Q: The target is the cell wall elongation regulator TseB-like domain-containing protein from Pontibacillus yanchengensis: MLFFLFIYIYIQIIQDKTSTFDHSKQAAIEETPLEVTNSVTRYHGEYRYDIVAGEGVDETKGYAFVPINNKDEDIFYQMLTNTTTEQEMLSSWKSSCNGCELISIQPAIDKGNPLWELTYVDDKNRYVLDYFLMKNGDFYEQLRFKQ

The starting minibinder is: QVIEVDLNALLSGDGSAEDRELFLEIFAAFADRSDPAEAARLTFQARRLRRLLRRAERSGGASPERREQLKGVGKFLARRYPDVYRALVAEQ

Here is the predicted structure of the unmutated complex.
């Protein structure tokens, strides 16, 4: 019995990760400046989003944030040429976080604000999630877990 | 806004050692968010996690600090372990 419940949960997790990706790619092309889609990742916050990375006119890189649970929620778009880029965000973080070990940097969104999410271990061995506004690199939120 | 969660203080109540170990495992590991086996394992334990969180809430009284720490735990679970979070919410 418990073996089959574990298998069921495992299958639900796999199927849930990508089930909306094709629809979200199409919505991104139809409703934002994106013309080509490169990748899609699921983000969970207050709302669930498919974050579509792609390119628009003149290969301009950007993200579309497509809500997947509510038709009435807005799609958000962020052009990367007018933002703090991933590389700039990492450089700024590295210069300010001495002795830290980066785990990941990924796009995120909260309350309609595109964000960079950095996950790392700091020099006091705490698990940290930093959020910075994608548009200008300003600090947004930090979650810090110590033992 | 900065939210700091002291995991040891949050779990200093009369929880079982097994329950505390499970809770700390969620925060101590840098689990791959795309690893469905790990997510399924933690989701399977959702009832135990809910009991731990409710106990932590009760032991902190109405203190604003404890409420903010539990909010941070909730944000973390929703973002890193969404299947665990959905299981916790669905059993309310």
């Amino acid at each position: 019995m418990l073996f089959f419940l574990f298998i069921y949960i495992y299958i639900q997790i796999i199927q849930d990760k990508t089930s909306t990706f094709d629809h979200s790619k199409q919505a991104a092309i139809e409703e934002t400046p994106l013309e080509v889609t490169n990748s899609v990742t699921r983000y969970h916050g207050e709302y669930r989003y498919d974050i579509v990375a792609g390119e628009g006119v003149d290969e301009t890189k950007g993200y579309a944030f497509v809500p997947i649970n509510n038709k009435d929620e807005d799609i958000f778009y962020q052009m990367l040429t007018n933002t703090t880029t991933e590389q700039e965000m990492l450089s700024s973080w590295k210069s300010s976080c001495n002795g830290c070990e980066l785990i990941s940097i990924q796009p995120a969104i909260d309350k309609g604000n595109p964000l960079w999410e950095l996950t790392y271990v700091d020099d006091k061995n705490r698990y940290v999630l930093d959020y910075f506004l994608m548009k200008n690199g300003d600090f947004y939120e930090q979650l810090r877990f110590k033992q | 806004q900065v939210i700091e969660v002291d995991l040891n203080a949050l779990l200093s109540g009369d929880g079982s050692a097994e329950d505390r170990e499970l809770f700390l495992e969620i925060f101590a590991a840098f689990a791959d968010r795309s690893d469905p086996a790990e997510a399924a394992r933690l989701t399977f334990q959702a009832r135990r996690l809910r009991r731990l969180l409710r106990r932590a809430e009760r032991s902190g009284g109405a203190s604003p600090e404890r409420r903010e720490q539990l909010k941070g735990v909730g944000k973390f679970l929703a973002r890193r372990y969404p299947d665990v979070y959905r299981a916790l919410v669905a059993e309310q």

A: All structures and binding outcomes here are computed predictions, not measurements.

Q: The binder gets arginine in place of Gln1, glutamate in place of Lys71, arginine in place of Gly74 and valine in place of Arg80. Gln1 pairs backbones with target Gln142, Arg80 binds target Glu117 and Thr119, and the others make no steady contact. Would I regret ordering this variant?

A: No, predicted binding improves, and all four mutations enter the baseline. Arg1 adds a backbone hydrogen bond to target Tyr140, while Val80 gives up the arginine's contacts. Longer strand pairing may help, but no single mutation can be credited.

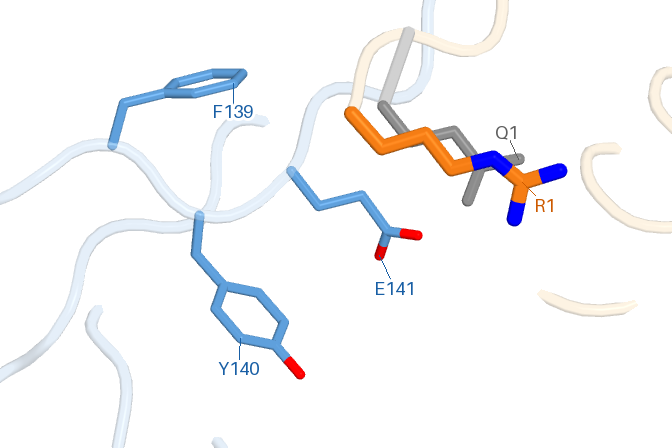
Arginine in place of Gln1 near target Phe139, Tyr140 and Glu141, with the old side chain gray, the new orange and the target blue. Here and below, any dashes link polar atoms that lie close in one sampled model; the text goes by what most predictions agree on, which may be fewer bonds.

Q: Binder Glu4 forms salt bridges with target Arg126 and Arg144, and binder Phe27 rests against target Tyr127 and Phe145. True or false: arginine in place of Glu4, with tyrosine in place of Phe27, is predicted to favor binding.

A: False; modelled binding is far worse, with no reliable placement of the binder. Arginine facing arginines probably repels, though the added hydroxyl may also matter.

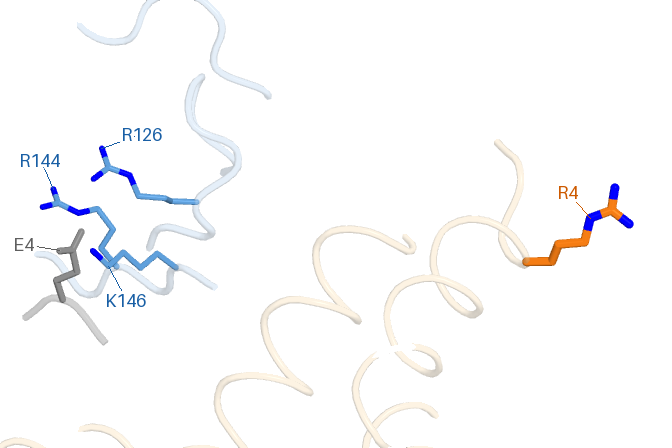
Arginine in place of Glu4, overlaid on the baseline pose, near target Arg126, Arg144 and Lys146.

Q: Binder Phe76 nestles against target Leu129 and Phe145. Is leucine in place of Phe76 likely to make the binder stickier?

A: No, it is predicted to be far less sticky. Leucine reaches only Phe145, and binder Leu7 and Arg1 lose contacts too. The smaller side chain probably underfills this hydrophobic patch.

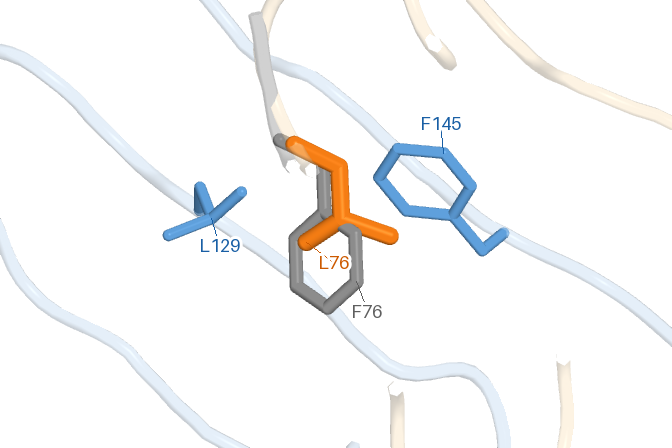
Leucine in place of Phe76, with target Leu129 and Phe145.

Q: Binder Leu24 has no steady target contact. Would I regret ordering tyrosine in place of Leu24?

A: Not really; predicted binding is about unchanged, so the baseline stays. Tyrosine finds no lasting partner either.

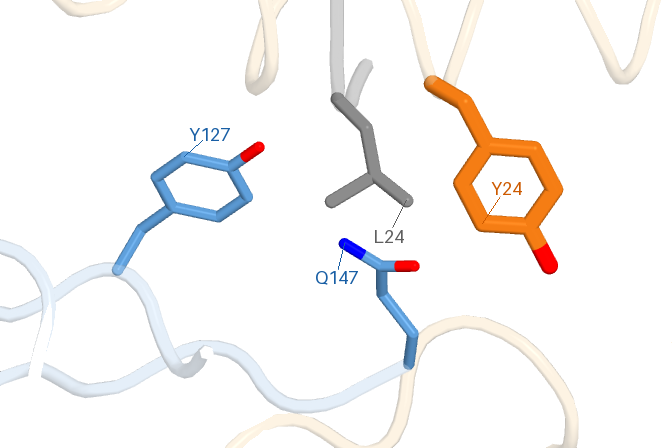
Tyrosine in place of Leu24, near target Tyr127 and Gln147.

Q: Binder Phe23 has no steady contact, and binder Arg41 grazes target Phe6. True or false: leucine in place of Phe23, with phenylalanine in place of Arg41, should favor binding.

A: False; predicted binding worsens. Phe41 settles against target Phe6, but binder Leu7 stops leaning on target Lys146. Shrinking Phe23 might disturb the binder's own packing.

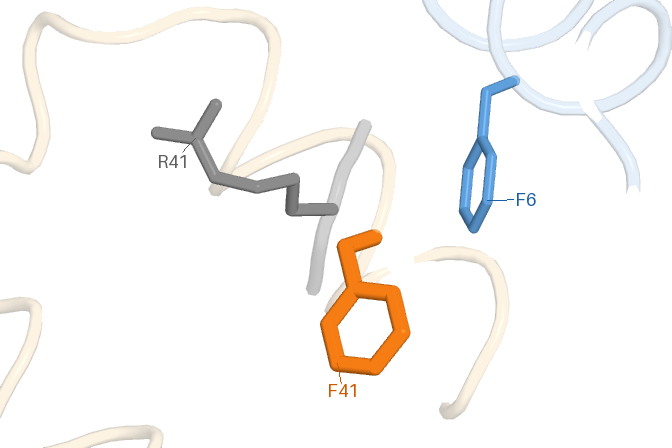
Phenylalanine in place of Arg41, with target Phe6.

Q: Take isoleucine in place of Arg33, alanine in place of Val73, leucine in place of Phe76 and isoleucine in place of Pro82. The originals respectively bridge to target Glu117, brush Phe145, touch Leu129 and Phe145, and meet His44. Likely stickier?

A: No, far less sticky in the model, which finds no dependable binding position. Leu76 is already costly alone, and removing a salt bridge may compound that.

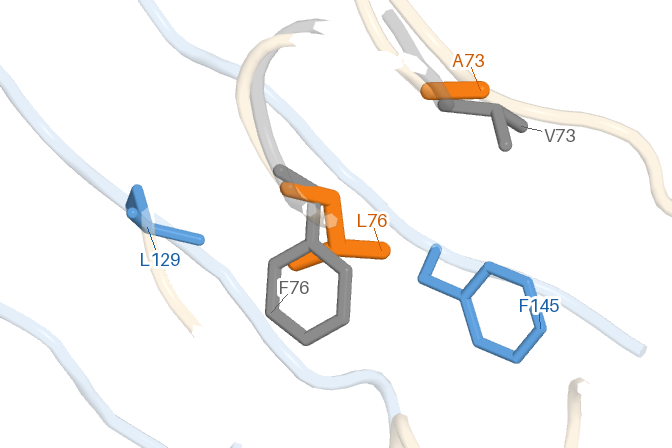
Leucine in place of Phe76 and alanine in place of Val73, near target Leu129 and Phe145.

Q: Binder Phe30 lies against target Ile103, Thr119 and Leu129. Would I regret methionine in place of Phe30?

A: No, predicted binding improves, and Met30 joins the baseline. It keeps Ile103 and Thr119 and trades Leu129 for Tyr127. A flexible hydrophobic chain may fit this sheet surface better than a rigid ring.

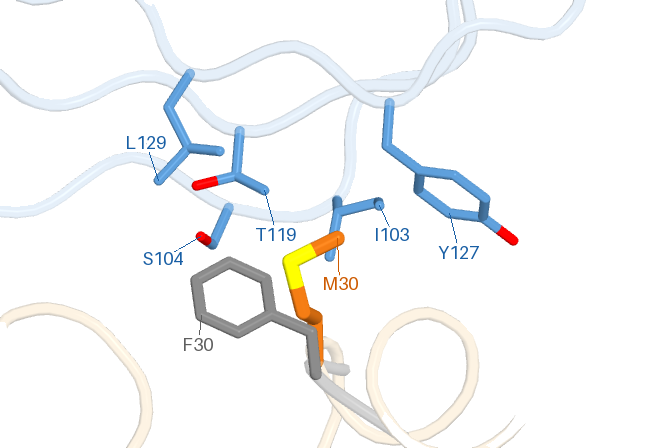
Methionine in place of Phe30, with target Ile103, Thr119, Tyr127 and Leu129.

Q: Binder Thr43 touches target Ile9, while binder Val89 has no steady partner. True or false: alanine in place of Thr43, with glutamate in place of Val89, should favor binding.

A: False; predicted binding drops sharply. Alanine hardly reaches Ile9, and Glu89 gains no contact. Thinner packing against the target's helix could be responsible, as could the new charge.

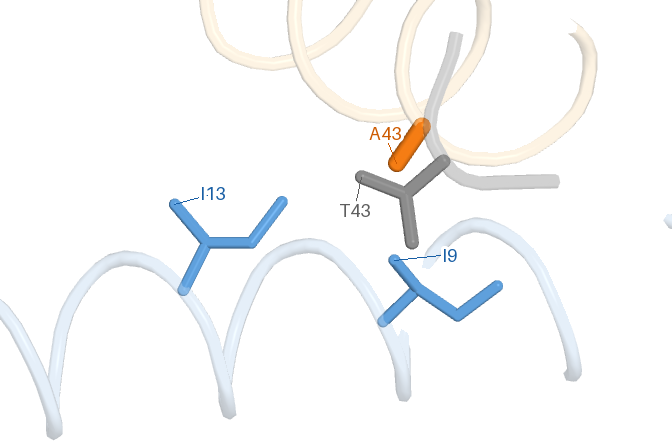
Alanine in place of Thr43, near target Ile9 and Ile13.

Q: Binder Leu24 skims target Gln147, and binder Arg41 skims target Phe6. Is arginine in place of Leu24, with lysine in place of Arg41, likely stickier?

A: No, it is predicted to be less sticky. Arg24 just brushes target Tyr127, and Lys41 has no steady contact. Binder Ala37 and Ala40 lose target Tyr10, suggesting that the facing helices shift.

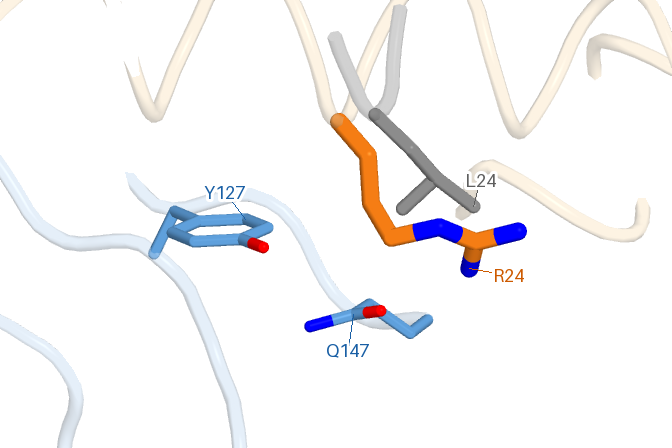
Arginine in place of Leu24, near target Tyr127 and Gln147.

Q: Binder Val2 touches target Phe139 and Gln142. Would I regret threonine in place of Val2?

A: Not really; predicted binding barely moves, and the baseline keeps valine. Threonine holds Gln142 but loses Phe139, which appears dispensable.

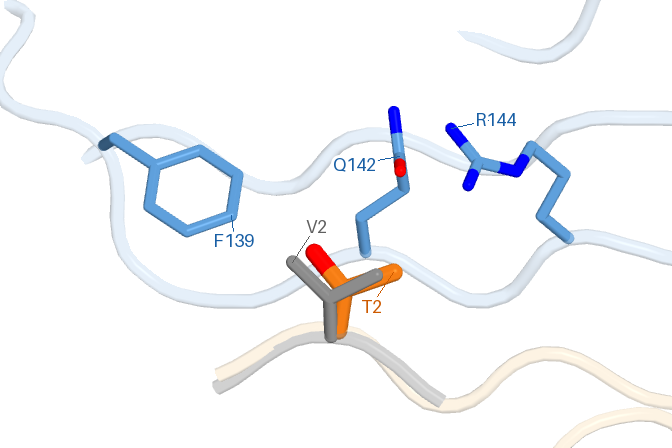
Threonine in place of Val2, near target Phe139, Gln142 and Arg144.

Q: True or false: threonine in place of Val2 should favor binding when paired with serine in place of Ala46, a binder residue without steady target contact.

A: True; predicted binding improves, and both enter the baseline. Thr2 again touches target Gln142, and Ser46 has no steady partner. Since threonine alone is neutral, serine or the combination seems responsible, though the contacts don't show how.

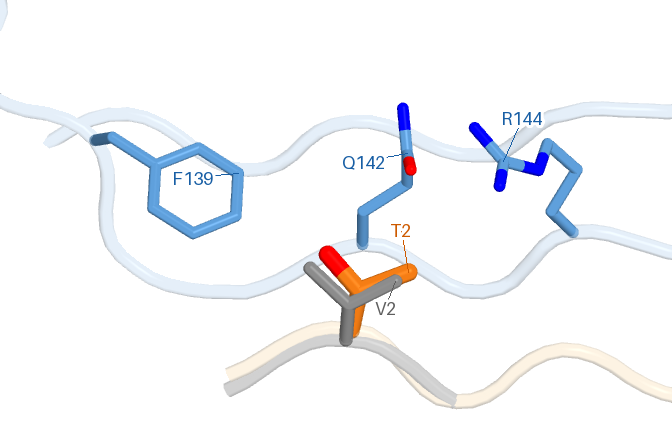
Threonine in place of Val2 in the paired variant, near target Phe139, Gln142 and Arg144.

Q: Consider alanine in place of Leu7, lysine in place of Arg33, serine in place of Ala39 and isoleucine in place of Lys75. Leu7 touches target Phe145 and Lys146, Arg33 bridges to Glu117, Ala39 grazes Ile13, and Lys75 bridges to Glu141 while touching Leu143. Likely stickier?

A: No, predicted binding is far weaker. Lys33 keeps its bridge and Ser39 still grazes, but Ala7 retains only a backbone bond and Ile75 loses the charge pair. Those losses plausibly outweigh new bonds from binder Lys33 to target Thr119 and binder Arg1 to target Glu141.

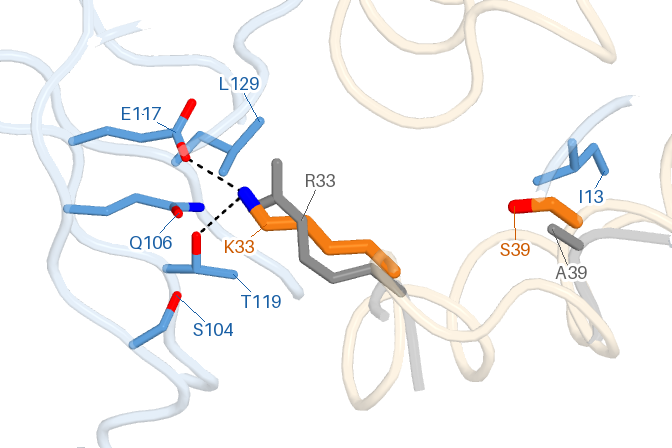
Lysine in place of Arg33 and serine in place of Ala39, near target Ile13, Glu117 and Thr119.

Q: Would I regret tyrosine in place of Arg33 alone, given that arginine's salt bridge to target Glu117?

A: Probably; predicted binding gets much worse. Tyrosine hydrogen-bonds to target Gln106 and Glu117, while binder Phe27 and Met30 each lose packing. Neutral hydrogen bonds seem a poor substitute for the charge pair.

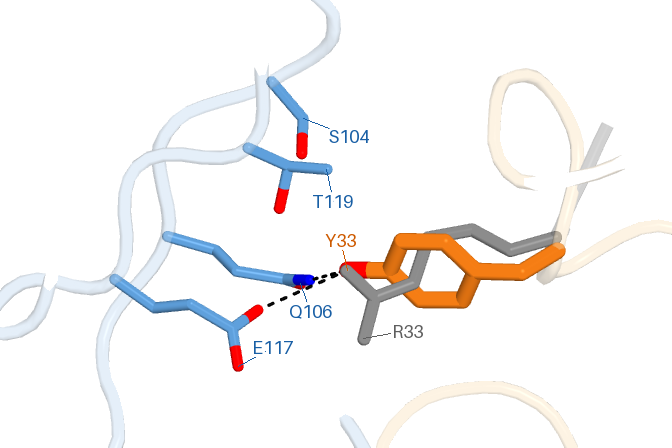
Tyrosine in place of Arg33, with target Gln106 and Glu117.

Q: Binder Arg79 lies along target Tyr131, hydrogen-bonds to it and bridges to target Glu141. True or false: glutamine in place of Arg79 should favor binding.

A: False; predicted binding falls steeply. Glutamine turns to target Tyr43, and binder Leu7 loses its packing. Arginine's reach and charge probably both matter.

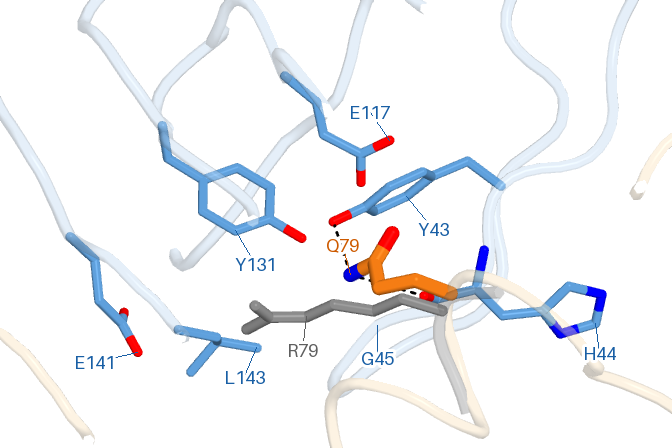
Glutamine in place of Arg79, near target Tyr43, Tyr131 and Glu141.

Q: Binder Phe44 covers target Leu2, Leu5 and Ile9, while binder Lys75 engages target Glu141 and Leu143. Is arginine in place of Phe44, with serine in place of Lys75, likely stickier?

A: No, far less sticky by prediction. Arg44 merely grazes target Phe6, and Ser75 has no steady contact. Hydrophobic cover and a salt bridge vanish together, so either could be responsible.

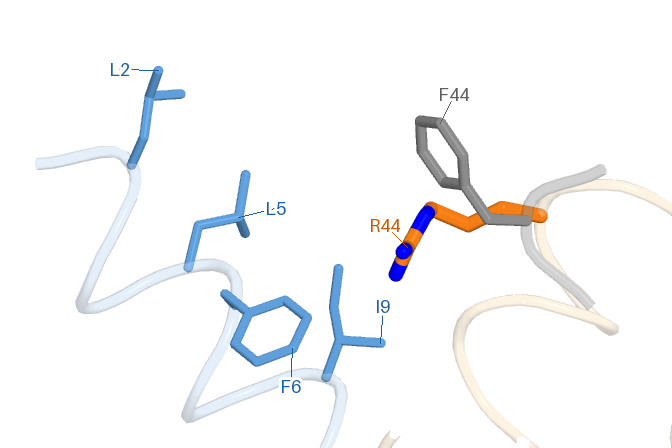
Arginine in place of Phe44, near target Leu2, Leu5, Phe6 and Ile9.

Q: Binder Ala31 brushes target Ile103, and binder Arg33 pairs with target Glu117. Would I regret glutamate in place of Ala31 with tyrosine in place of Arg33?

A: Probably; modelled binding is much worse. Glu31 rests on Ile103, but binder Met30 loses that contact, and Tyr33 only skims its neighbors. Glutamate apparently cannot offset the tyrosine.

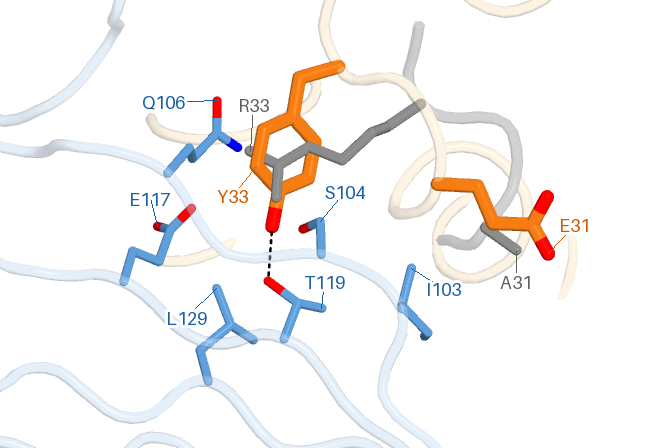
Tyrosine in place of Arg33 and glutamate in place of Ala31, near target Ile103, Gln106 and Glu117.

Q: Take isoleucine in place of Val5, asparagine in place of Phe44, methionine in place of Phe76 and glutamate in place of Asp83. The originals respectively meet target Arg144 through Lys146; Leu2, Leu5 and Ile9; Leu129 and Phe145; and Ile13, near Asp16. True or false: this should favor binding.

A: False; predicted binding is far worse. Ile5, Met76 and Glu83 preserve their packing, whereas Asn44 scarcely reaches target Ile9. That makes asparagine the main suspect, though it isn't isolated.

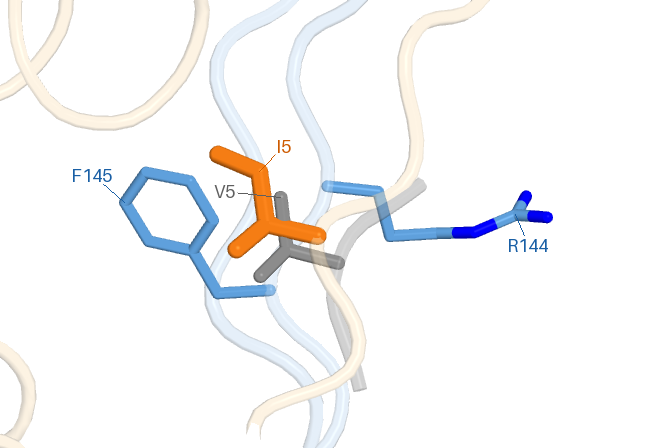
Isoleucine in place of Val5, with target Arg144 and Phe145.

Q: What about histidine in place of Glu4, leucine in place of Phe27, phenylalanine in place of Met30 and glutamate in place of Phe44? Glu4 bridges to target Arg126 and Arg144; the others cover the target's sheet around Tyr127 and its helix around Leu5. Likely stickier?

A: No, predicted binding is far weaker, with no trustworthy docked arrangement. Removing charge pairs while putting an acid against a hydrophobic helix probably disrupts too much.

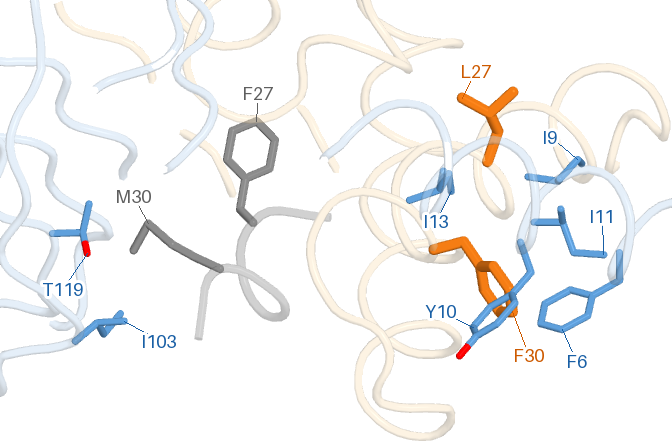
Phenylalanine in place of Met30 and leucine in place of Phe27, overlaid on the baseline pose, with target Phe6, Tyr10, Ile103 and Thr119.

Q: Binder Phe76 touches target Leu129 and Phe145, and binder Pro82 touches target His44. Would I regret leucine in place of Phe76 with isoleucine in place of Pro82?

A: Probably; predicted binding is much worse. Leucine again misses Leu129, and isoleucine loses His44. Binder Phe27 gains contacts, but apparently not enough to compensate.

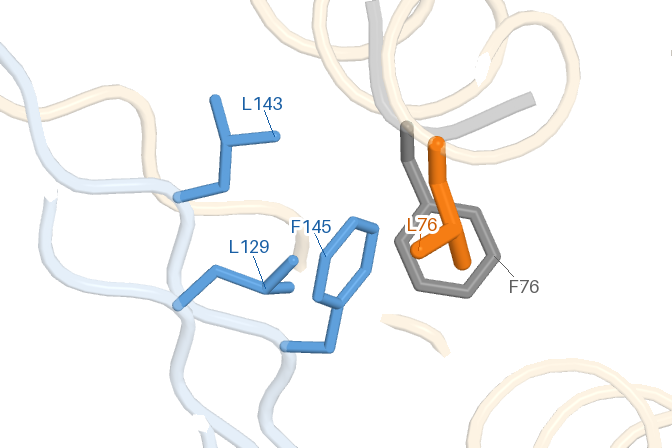
Leucine in place of Phe76, near target Leu129, Leu143 and Phe145.

Q: Which design comes out best?

A: The baseline carrying Arg1, Thr2, Met30, Ser46, Glu71, Arg74 and Val80. Its interface is confidently modelled, and its predicted binding is far better than the start's: RTIEVDLNALLSGDGSAEDRELFLEIFAAMADRSDPAEAARLTFQSRRLRRLLRRAERSGGASPERREQLEGVRKFLARVYPDVYRALVAEQ

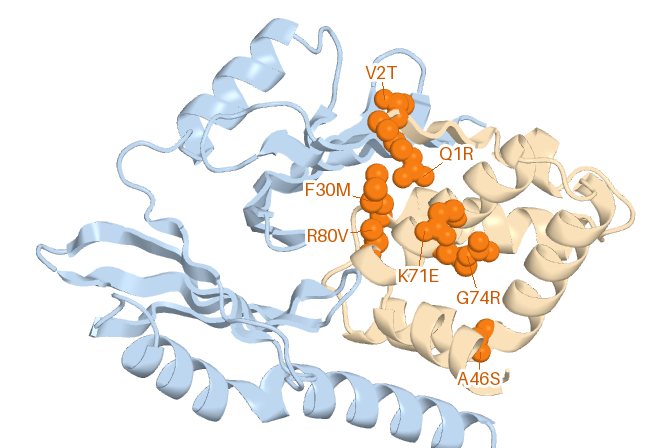
The final complex, target pale blue and binder pale orange, with side chains that differ from the start as orange spheres.

Q: What does this target want from a binder?

A: The predictions favor an opening strand that pairs backbones with target Gln142, Arg144 and Lys146, with binder Glu4 facing the target's arginines. Against the target's sheet, they favor hydrophobic binder residues: Leu7, Phe27, flexible Met30 and large Phe76. Binder Thr43 and Phe44 cover the target's hydrophobic helix.

They also favor long, positive side chains: binder Arg33 at target Glu117, and binder Arg79 and Lys75 at target Glu141. Single mutations give the clearest support for Met30, Arg33, Phe76 and Arg79; the other preferences rest on contacts and combined changes.

They argue against leucine at binder position 76, neutral replacements for Arg33 or Arg79 and, less certainly, polar residues at 44 or positive charge at 4.